# Redesigning a Two-Helix Grip on Ribosome-Binding Factor A

The target is ribosome-binding factor A from the Patescibacteria group.

Target sequence: MPRKIEQLNDQLREELANLIVKEINLENGLITVSYVDCSPDLKYAKIAVSVLPEKYAGTALKNLRRHASLFSNILRSRLKIRQIPKFNWTLDTTESKAAEIEEMIKQIKEEEGEGL

Starting binder, a 77-residue minibinder: DEEEEEEERKEYEKLMRLVIKVFKILPKLSDDELRKYMKILRKILRSIKKKGHSSKSFRILIQLIEQLINRLRRKLQ

Here is the predicted structure of the unmutated complex.
């Protein structure tokens, strides 16, 4: 039975998030997968990520791109599909969650004088 | 519906602040503190999953918590 593209988007989001936890070692940043958007022909997938703190986004994207072949190989085995979309890693700057998180970081820094 | 959304937002913000604070102090944590925070974070993760939160916000929070637990574990080793 053919899989809906939305189901594949959700599945890839979950699998890539798990692979990031296991395979990416970014000392100063945390990476989250915001959404996956596969092309209709399943040849390409936009992978939108957020990086905390945002200033490490460049380093994070470079690291993710270096792992593309590893991730594709693992996912091909796990998902038992012949074609894994080619990943286009992008920074999710259109989502207000990044702005909220950066504001929380600022507030916590201001609280450092109170014994944090 | 509105009341439920507001409670969920308050919970998200409280947990996200905890994650940010733990991540910031991670380099300074002793082994005992690392173990303590891992236990706390695992309990929080189980609670979020049991409640069935499926919003984009909680999916992001889950990813951050899982990442942080792994960082704490690696530092213990």
């Amino acid at each position: 039975m053919p899989r809906k593209i939305e189901q594949l988007n959700d599945q890839l989001r979950e699998e890539l998030a798990n692979l990031i936890v296991k395979e990416i070692n970014l000392e100063n940043g945390l990476i989250t997968v915001s959404y996956v958007d596969c092309s209709p022909d399943l040849k390409y997938a936009k992978i939108a990520v957020s990086v905390l703190p945002e200033k490490y986004a460049g380093t994070a994207l470079k690291n993710l791109r270096r792992h593309a072949s590893l991730f594709s190989n693992i996912l091909r085995s796990r998902l038992k599909i012949r074609q894994i979309p080619k990943f286009n890693w992008t920074l999710d700057t259109t989502e207000s969650k990044a702005a909220e998180i950066e504001e929380m970081i600022k507030q916590i820094k201001e609280e450092e004088g109170e014994g944090l | 519906d509105e009341e439920e959304e507001e409670e969920e937002r308050k919970e998200y913000e409280k947990l996200m602040r905890l994650v940010i604070k733990v991540f910031k102090i991670l380099p300074k944590l002793s082994d005992d503190e690392l173990r303590k925070y891992m236990k706390i974070l695992r309990k929080i993760l189980r609670s979020i999953k049991k409640k069935g939160h499926s919003s984009k916000s909680f999916r992001i929070l889950i990813q951050l918590i899982e990442q942080l637990i792994n960082r704490l574990r690696r530092k213990l080793q």

Everything below, structures and outcomes alike, was computed by a structure prediction model; no binding was measured.

1. The first candidate carried two mutations in the binder's helix 3, E66S and R71H. In the starting design, E66 only grazed the target's N18 and V21, while R71 hydrogen-bonded to the backbone of the target's L26 and G29. The pair was predicted to be deleterious, so the starting design remained the incumbent. S66 now rested on V21, but H71 kept only the L26 backbone bond and leaned on E27. Histidine is shorter than arginine, which may be why it held one loop bond rather than two.

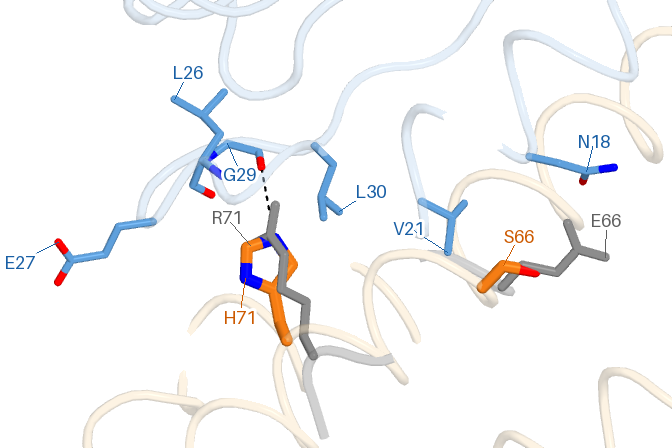
Close-up of R71H and E66S, with old side chains in gray, new ones in orange and the target's N18, V21, L26, E27, G29 and L30 in blue. Only one of the repeated predictions is pictured each time, with dashes for its possible hydrogen bonds; a bond that most other predictions lack is treated as absent in the text.

2. Next came K21A in helix 1 and R74M in helix 3. K21 lay against the target's I108 and L116 and formed a salt bridge with E111; R74 hydrogen-bonded to the backbone of K22. Computed binding went down sharply, and the incumbent stayed. Neither new side chain kept a lasting contact with the target, and a salt bridge from the binder's K56 to the target's E95 vanished too. Both mutations removed a positive charge and its polar contact, a likely but shared cause.

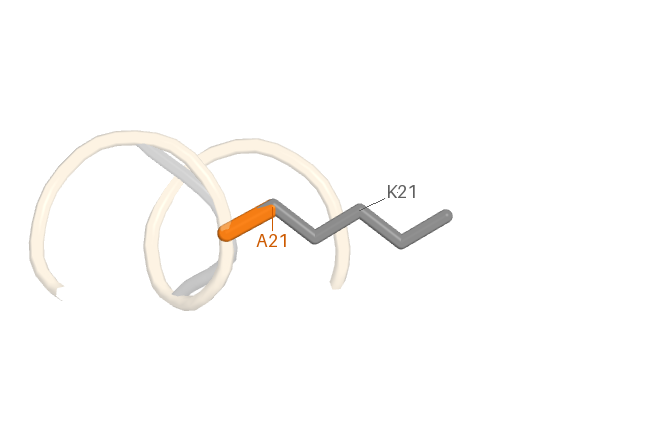
Close-up of K21A, with the old binder laid onto the new pose; no target residue is close enough to be drawn.

3. This candidate paired R9L in helix 1 with Q63N in helix 3. R9 had no lasting contact with the target. Q63 sat against the target's A17 and T32 and hydrogen-bonded to the backbone of V33. The candidate ranked far lower, leaving the incumbent in place. L9 still touched nothing, whereas N63 had swapped its V33 bond for one to the backbone of A17, and the binder's Q67 lost its contact with I31. Asparagine is one carbon shorter than glutamine, so reach may be the problem, though R9L was not tested separately.

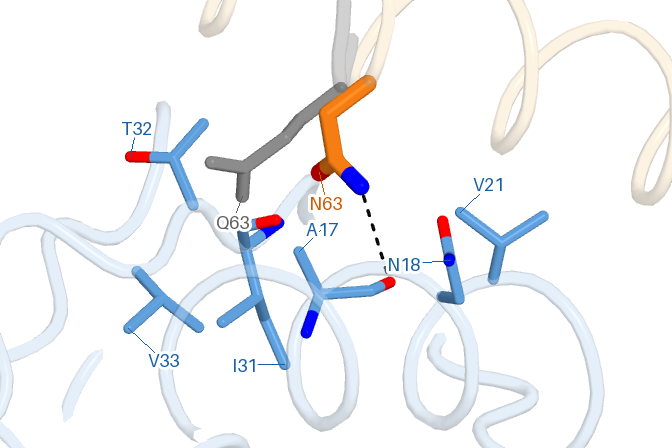
Close-up of Q63N, with the target's A17, N18, V21, I31, T32 and V33 drawn.

4. Two helix 1 positions changed together: M16L and F23L. M16 rested on the target's I101 and M104, and F23 covered N28, G29 and L30. The modelled interaction was about as strong as before, and neither mutation was adopted. L16 kept both of its predecessor's contacts, while L23 held on to L30 alone. All the side chains involved are nonpolar, which may explain why the exchange was predicted to be nearly neutral.

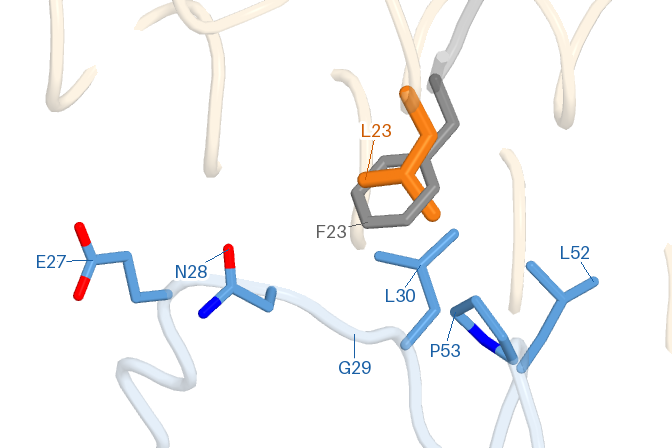
Close-up of F23L, with the target's E27, N28, G29, L30, L52 and P53 drawn.

5. Helix 3 was the site of Q67H and R74E. Q67 lay against the target's V21, L30 and I31 and hydrogen-bonded to the backbone of I31; R74 bonded to the backbone of K22. Together the mutations were predicted to weaken binding greatly, and the incumbent was kept. The model gave no trustworthy placement for either new side chain, so the contacts cannot say which one did the harm, or how.

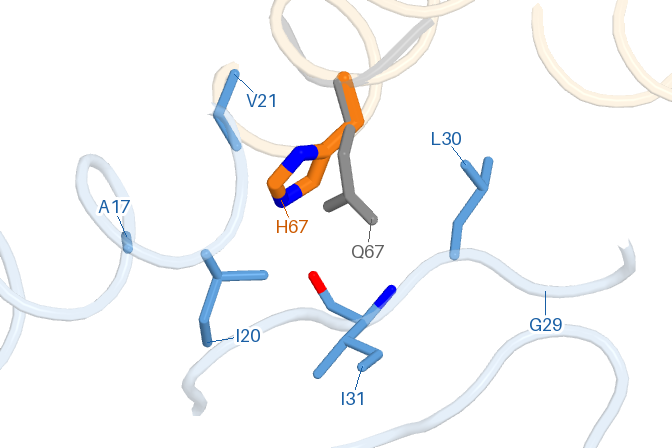
Close-up of Q67H, laid onto the earlier design's pose, with the target's A17, I20, V21, G29, L30 and I31 drawn.

6. The next candidate joined F23I in helix 1 to Q67M in helix 3. F23 still covered the target's N28, G29 and L30, and Q67 still combined its contacts on V21, L30 and I31 with the I31 backbone bond. It ranked far below the incumbent, which did not change. Again the new side chains had no reliable modelled position. Methionine cannot replace glutamine's side-chain hydrogen bond, a plausible part of the loss, but F23I may have contributed.

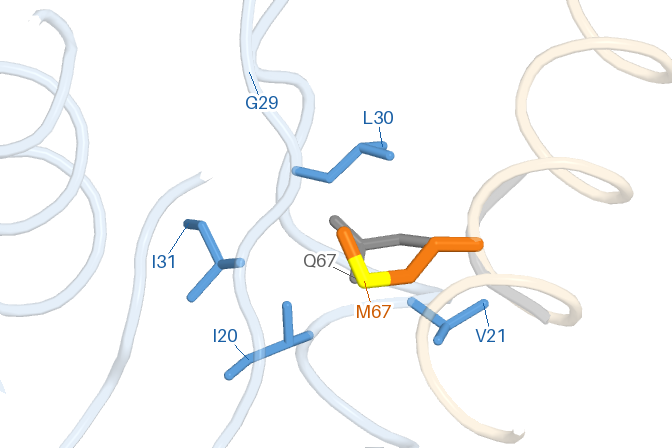
Close-up of Q67M, laid onto the earlier design's pose, with the target's I20, V21, G29, L30 and I31 drawn.

7. Neighboring helix 1 residues were mutated here, K24H and I25L. K24 lay along the target's E112 and formed a salt bridge with it; I25 had no lasting contact. This candidate was predicted to strengthen binding and became the new incumbent, carrying both mutations forward. H24 touched I108, K109 and E112, and L25 just brushed E112. Elsewhere, the binder's R17 gained M104 and its I20 gained L52, while R17 lost its salt bridge with E111 and K56 lost the one with E95. The wider contact at position 24 may have helped more than the lost charge pairs hurt, but the two mutations were not separated.

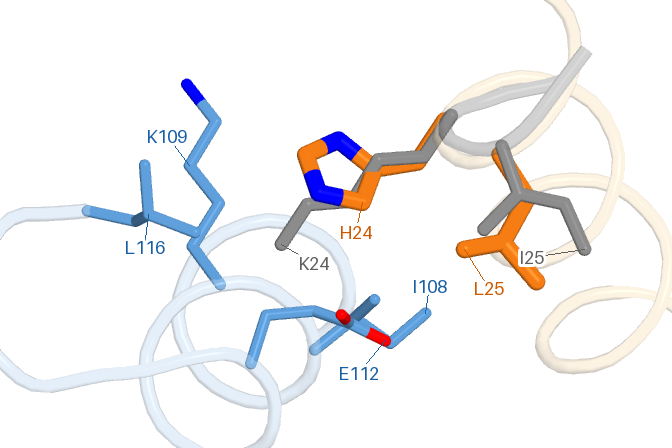
Close-up of K24H and I25L, with the target's I108, K109, E112 and L116 drawn.

8. R17K in helix 1 was combined with L64M in helix 3. In the incumbent, R17 rested on the target's M104 and hydrogen-bonded to Q107, and L64 covered L30 and T32. Computed binding went down, and the incumbent held. K17 reproduced both of arginine's contacts, but M64 left L30 and T32 for L52. That relocation is the more visible suspect, though not a proven one.

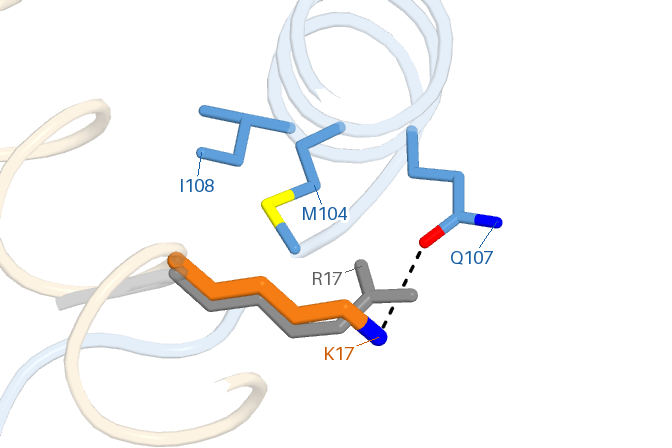
Close-up of R17K, with the target's M104, Q107 and I108 drawn.

9. Two helix 3 mutations followed, Q67W and N70Q. Q67 touched the target's V21 and L30 and bonded to the backbone of I31; N70 lay on V21 and bonded to its backbone. The pair was predicted to be strongly deleterious, and the incumbent was retained. Neither replacement had a dependable pose. Tryptophan is much bulkier than glutamine and may not fit here, but N70Q shares the blame.

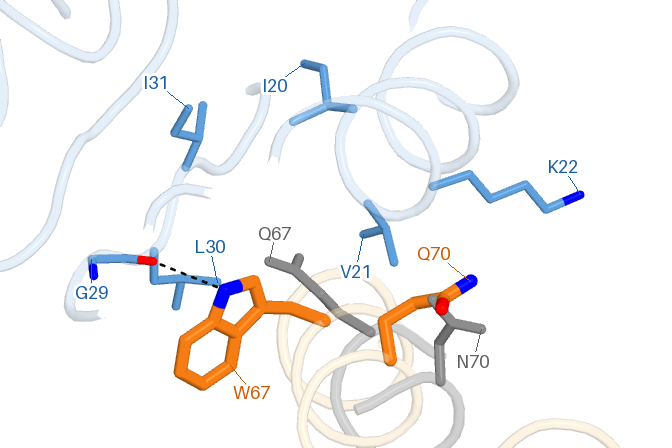
Close-up of Q67W and N70Q, with the target's I20, V21, K22, G29, L30 and I31 drawn.

10. Back in helix 1, the mutations were I20L and H24L. I20 touched the target's L52, M104, I105 and I108, and H24 touched I108, K109 and E112. The candidate ranked level with the incumbent, and neither mutation was kept. L20 gave up L52 and I108 but gained I101, while L24 reached I105 and L116 as well as I108 and K109. The binder's K21 also formed a salt bridge with E112, and its K28 bonded to the backbone of G115. These gains and losses may have roughly cancelled.

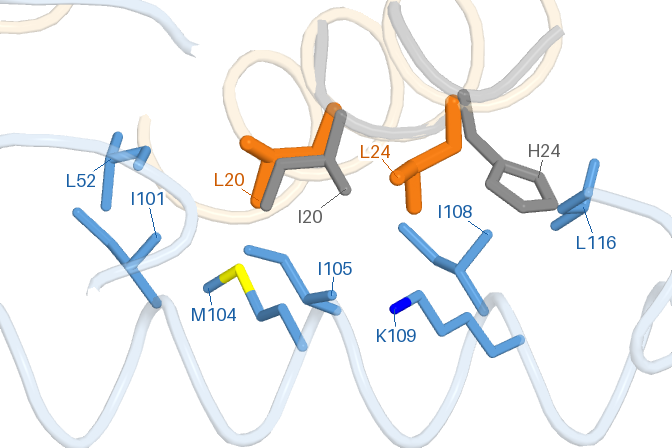
Close-up of I20L and H24L, with the target's L52, I101, M104, I105, I108, K109 and L116 drawn.

11. L25N in helix 1 was tried with Q63N in helix 3. L25 merely brushed the target's E112, while Q63 rested on A17 and T32 and bonded to the backbone of V33. The modelled interaction became much weaker, so the incumbent stood. N25 gained a hydrogen bond to E112, and R17 regained its salt bridge with E111, yet N63 only skimmed A17, V21, T32 and V33. As before, asparagine's shorter reach is a reasonable suspect.

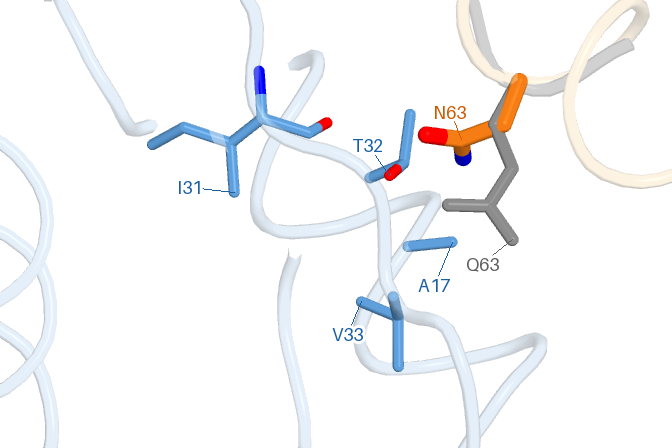
Close-up of Q63N, with the target's A17, I31, T32 and V33 drawn.

12. H24L returned, this time with I60M in helix 3. H24 contacted the target's I108, K109 and E112, and I60 sat on T32. The pair was predicted to be beneficial, and both mutations passed into a new incumbent. L24 exchanged E112 for L116, and M60 touched I101 as well as T32. The binder's K21 paired with E112, and K28 bonded to the backbone of G115. Added nonpolar contact, with L116 and I101, is a likely contributor, but credit cannot be divided between the mutations.

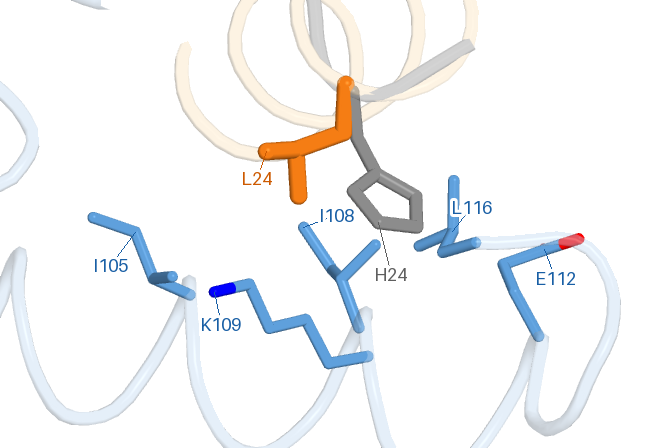
Close-up of H24L, with the target's I105, I108, K109, E112 and L116 drawn.

13. The mutations here were R17M in helix 1 and L64T in helix 3. R17 rested on the target's M104 and hydrogen-bonded to Q107; L64 covered L30 and T32. Predicted binding fell steeply, and the incumbent was unchanged. M17 touched M104 and I108 but lost the Q107 bond, and T64 only skimmed L30 and T32. Threonine is smaller and more polar than leucine, which may have weakened that nonpolar contact.

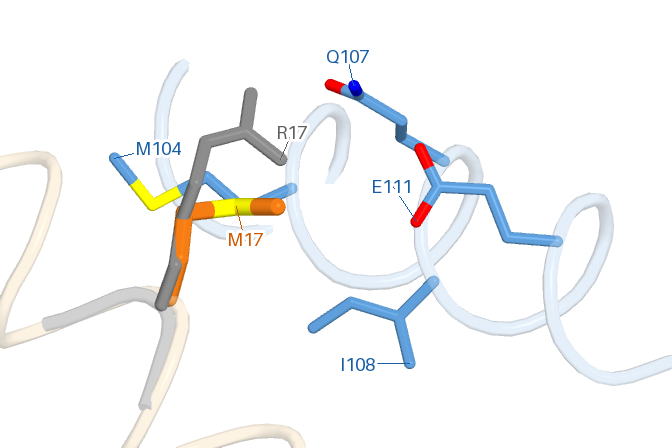
Close-up of R17M, with the target's M104, Q107, I108 and E111 drawn.

14. M16R in helix 1 came with R59S in helix 3. M16 lay on the target's M104, and R59 lay against R13, a neighbor of like charge. The candidate ranked far lower, and the incumbent remained. The binder's whole pose shifted. R16 formed a salt bridge with E100 and bonded to the backbone of E95 and S96, but it also sat near the positive K97; S59 hydrogen-bonded to R13. Replacing nonpolar methionine with a charged residue probably disturbed the contact around M104, which the binder's E13 lost as well.

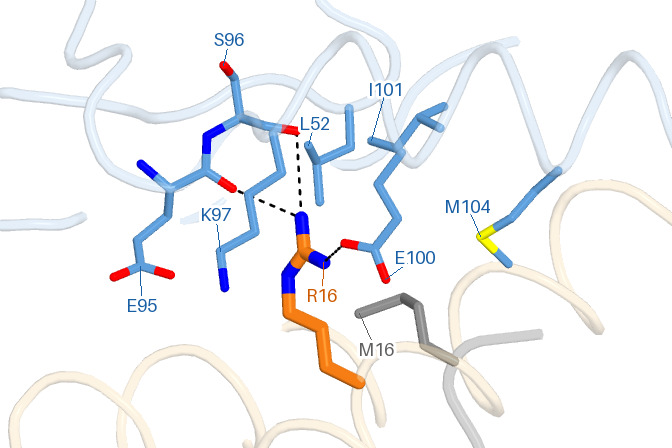
Close-up of M16R, with the target's L52, E95, S96, K97, E100, I101 and M104 drawn.

15. R17T and I20V both fell in helix 1. R17 touched the target's M104 and bonded to Q107, while I20 spanned L52, M104, I105 and I108. The pair was predicted to weaken binding, and the incumbent was kept. T17 only grazed M104 and I108, and V20 retained just I105 and I108. Both replacements are smaller, which fits the reduced contact.

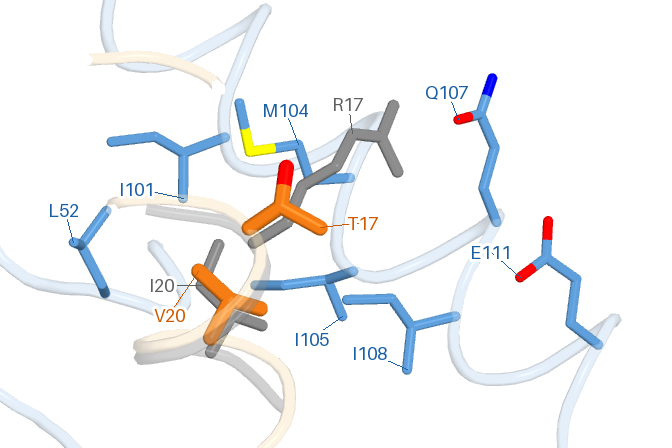
Close-up of I20V and R17T, with the target's L52, I101, M104, I105, Q107, I108 and E111 drawn.

16. Another helix 1 pair was R17G and L25M. R17 had the same contacts with the target's M104 and Q107, and L25 rested on L116. This candidate ranked lower, and the incumbent stayed. G17 barely met M104 and I108, M25 found no lasting contact, and nearby L24 and K28 lost L116 and G115. Glycine has no side chain to replace arginine's contacts, a probable part of the decline.

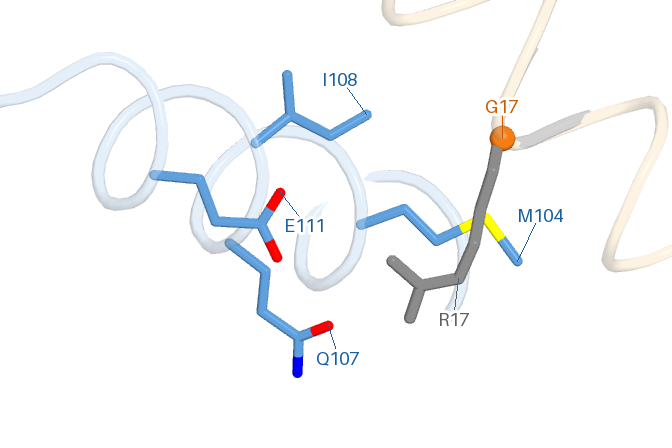
Close-up of R17G, with the target's M104, Q107, I108 and E111 drawn.

The overall best was therefore the candidate from trial 12, which differs from the start by K24L, I25L and I60M and is predicted to bind far better.

Final binder: DEEEEEEERKEYEKLMRLVIKVFLLLPKLSDDELRKYMKILRKILRSIKKKGHSSKSFRMLIQLIEQLINRLRRKLQ

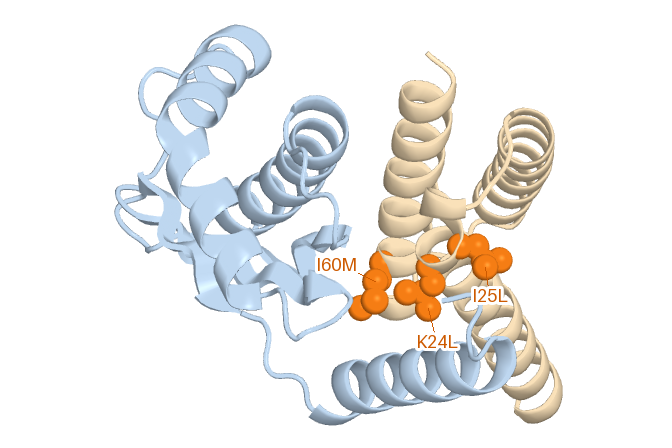
The whole final complex, with the target in pale blue, the binder in pale orange and the side chains that differ from the start as orange spheres.

**What this target wants from a binder**The predictions favor a binder that offers two helices with different jobs. Helix 1 should present nonpolar side chains to the target's M104, I105, I108 and L116. Leucine at 24 and 25 appears in the best design, isoleucine or leucine seems to serve at 20, and methionine or leucine at 16. A charge at 16 is best avoided, though M16R was tested only alongside R59S. Arginine is the safest choice at 17: lysine, methionine, threonine and glycine all came with lower rankings, each beside another mutation. K21 also looks worth keeping for its pairing with the target's acidic residues.

Helix 3 needs polar side chains of the right length along the target's exposed backbone. Glutamine at 63 reaches V33, and asparagine there twice accompanied a large predicted loss. Glutamine at 67 reaches I31, and histidine, methionine and tryptophan all fared badly in company. N70, R71 and R74 make similar backbone contacts and are best left alone, although none was changed by itself. Between them, leucine at 64 suits L30 and T32 better than methionine or threonine appeared to, and methionine at 60 can touch both T32 and I101.

Above all, the predictions advise against shortening the polar side chains of helix 3 or trimming the nonpolar face of helix 1. Because every candidate carried two mutations, these remain well-supported suspicions rather than isolated effects.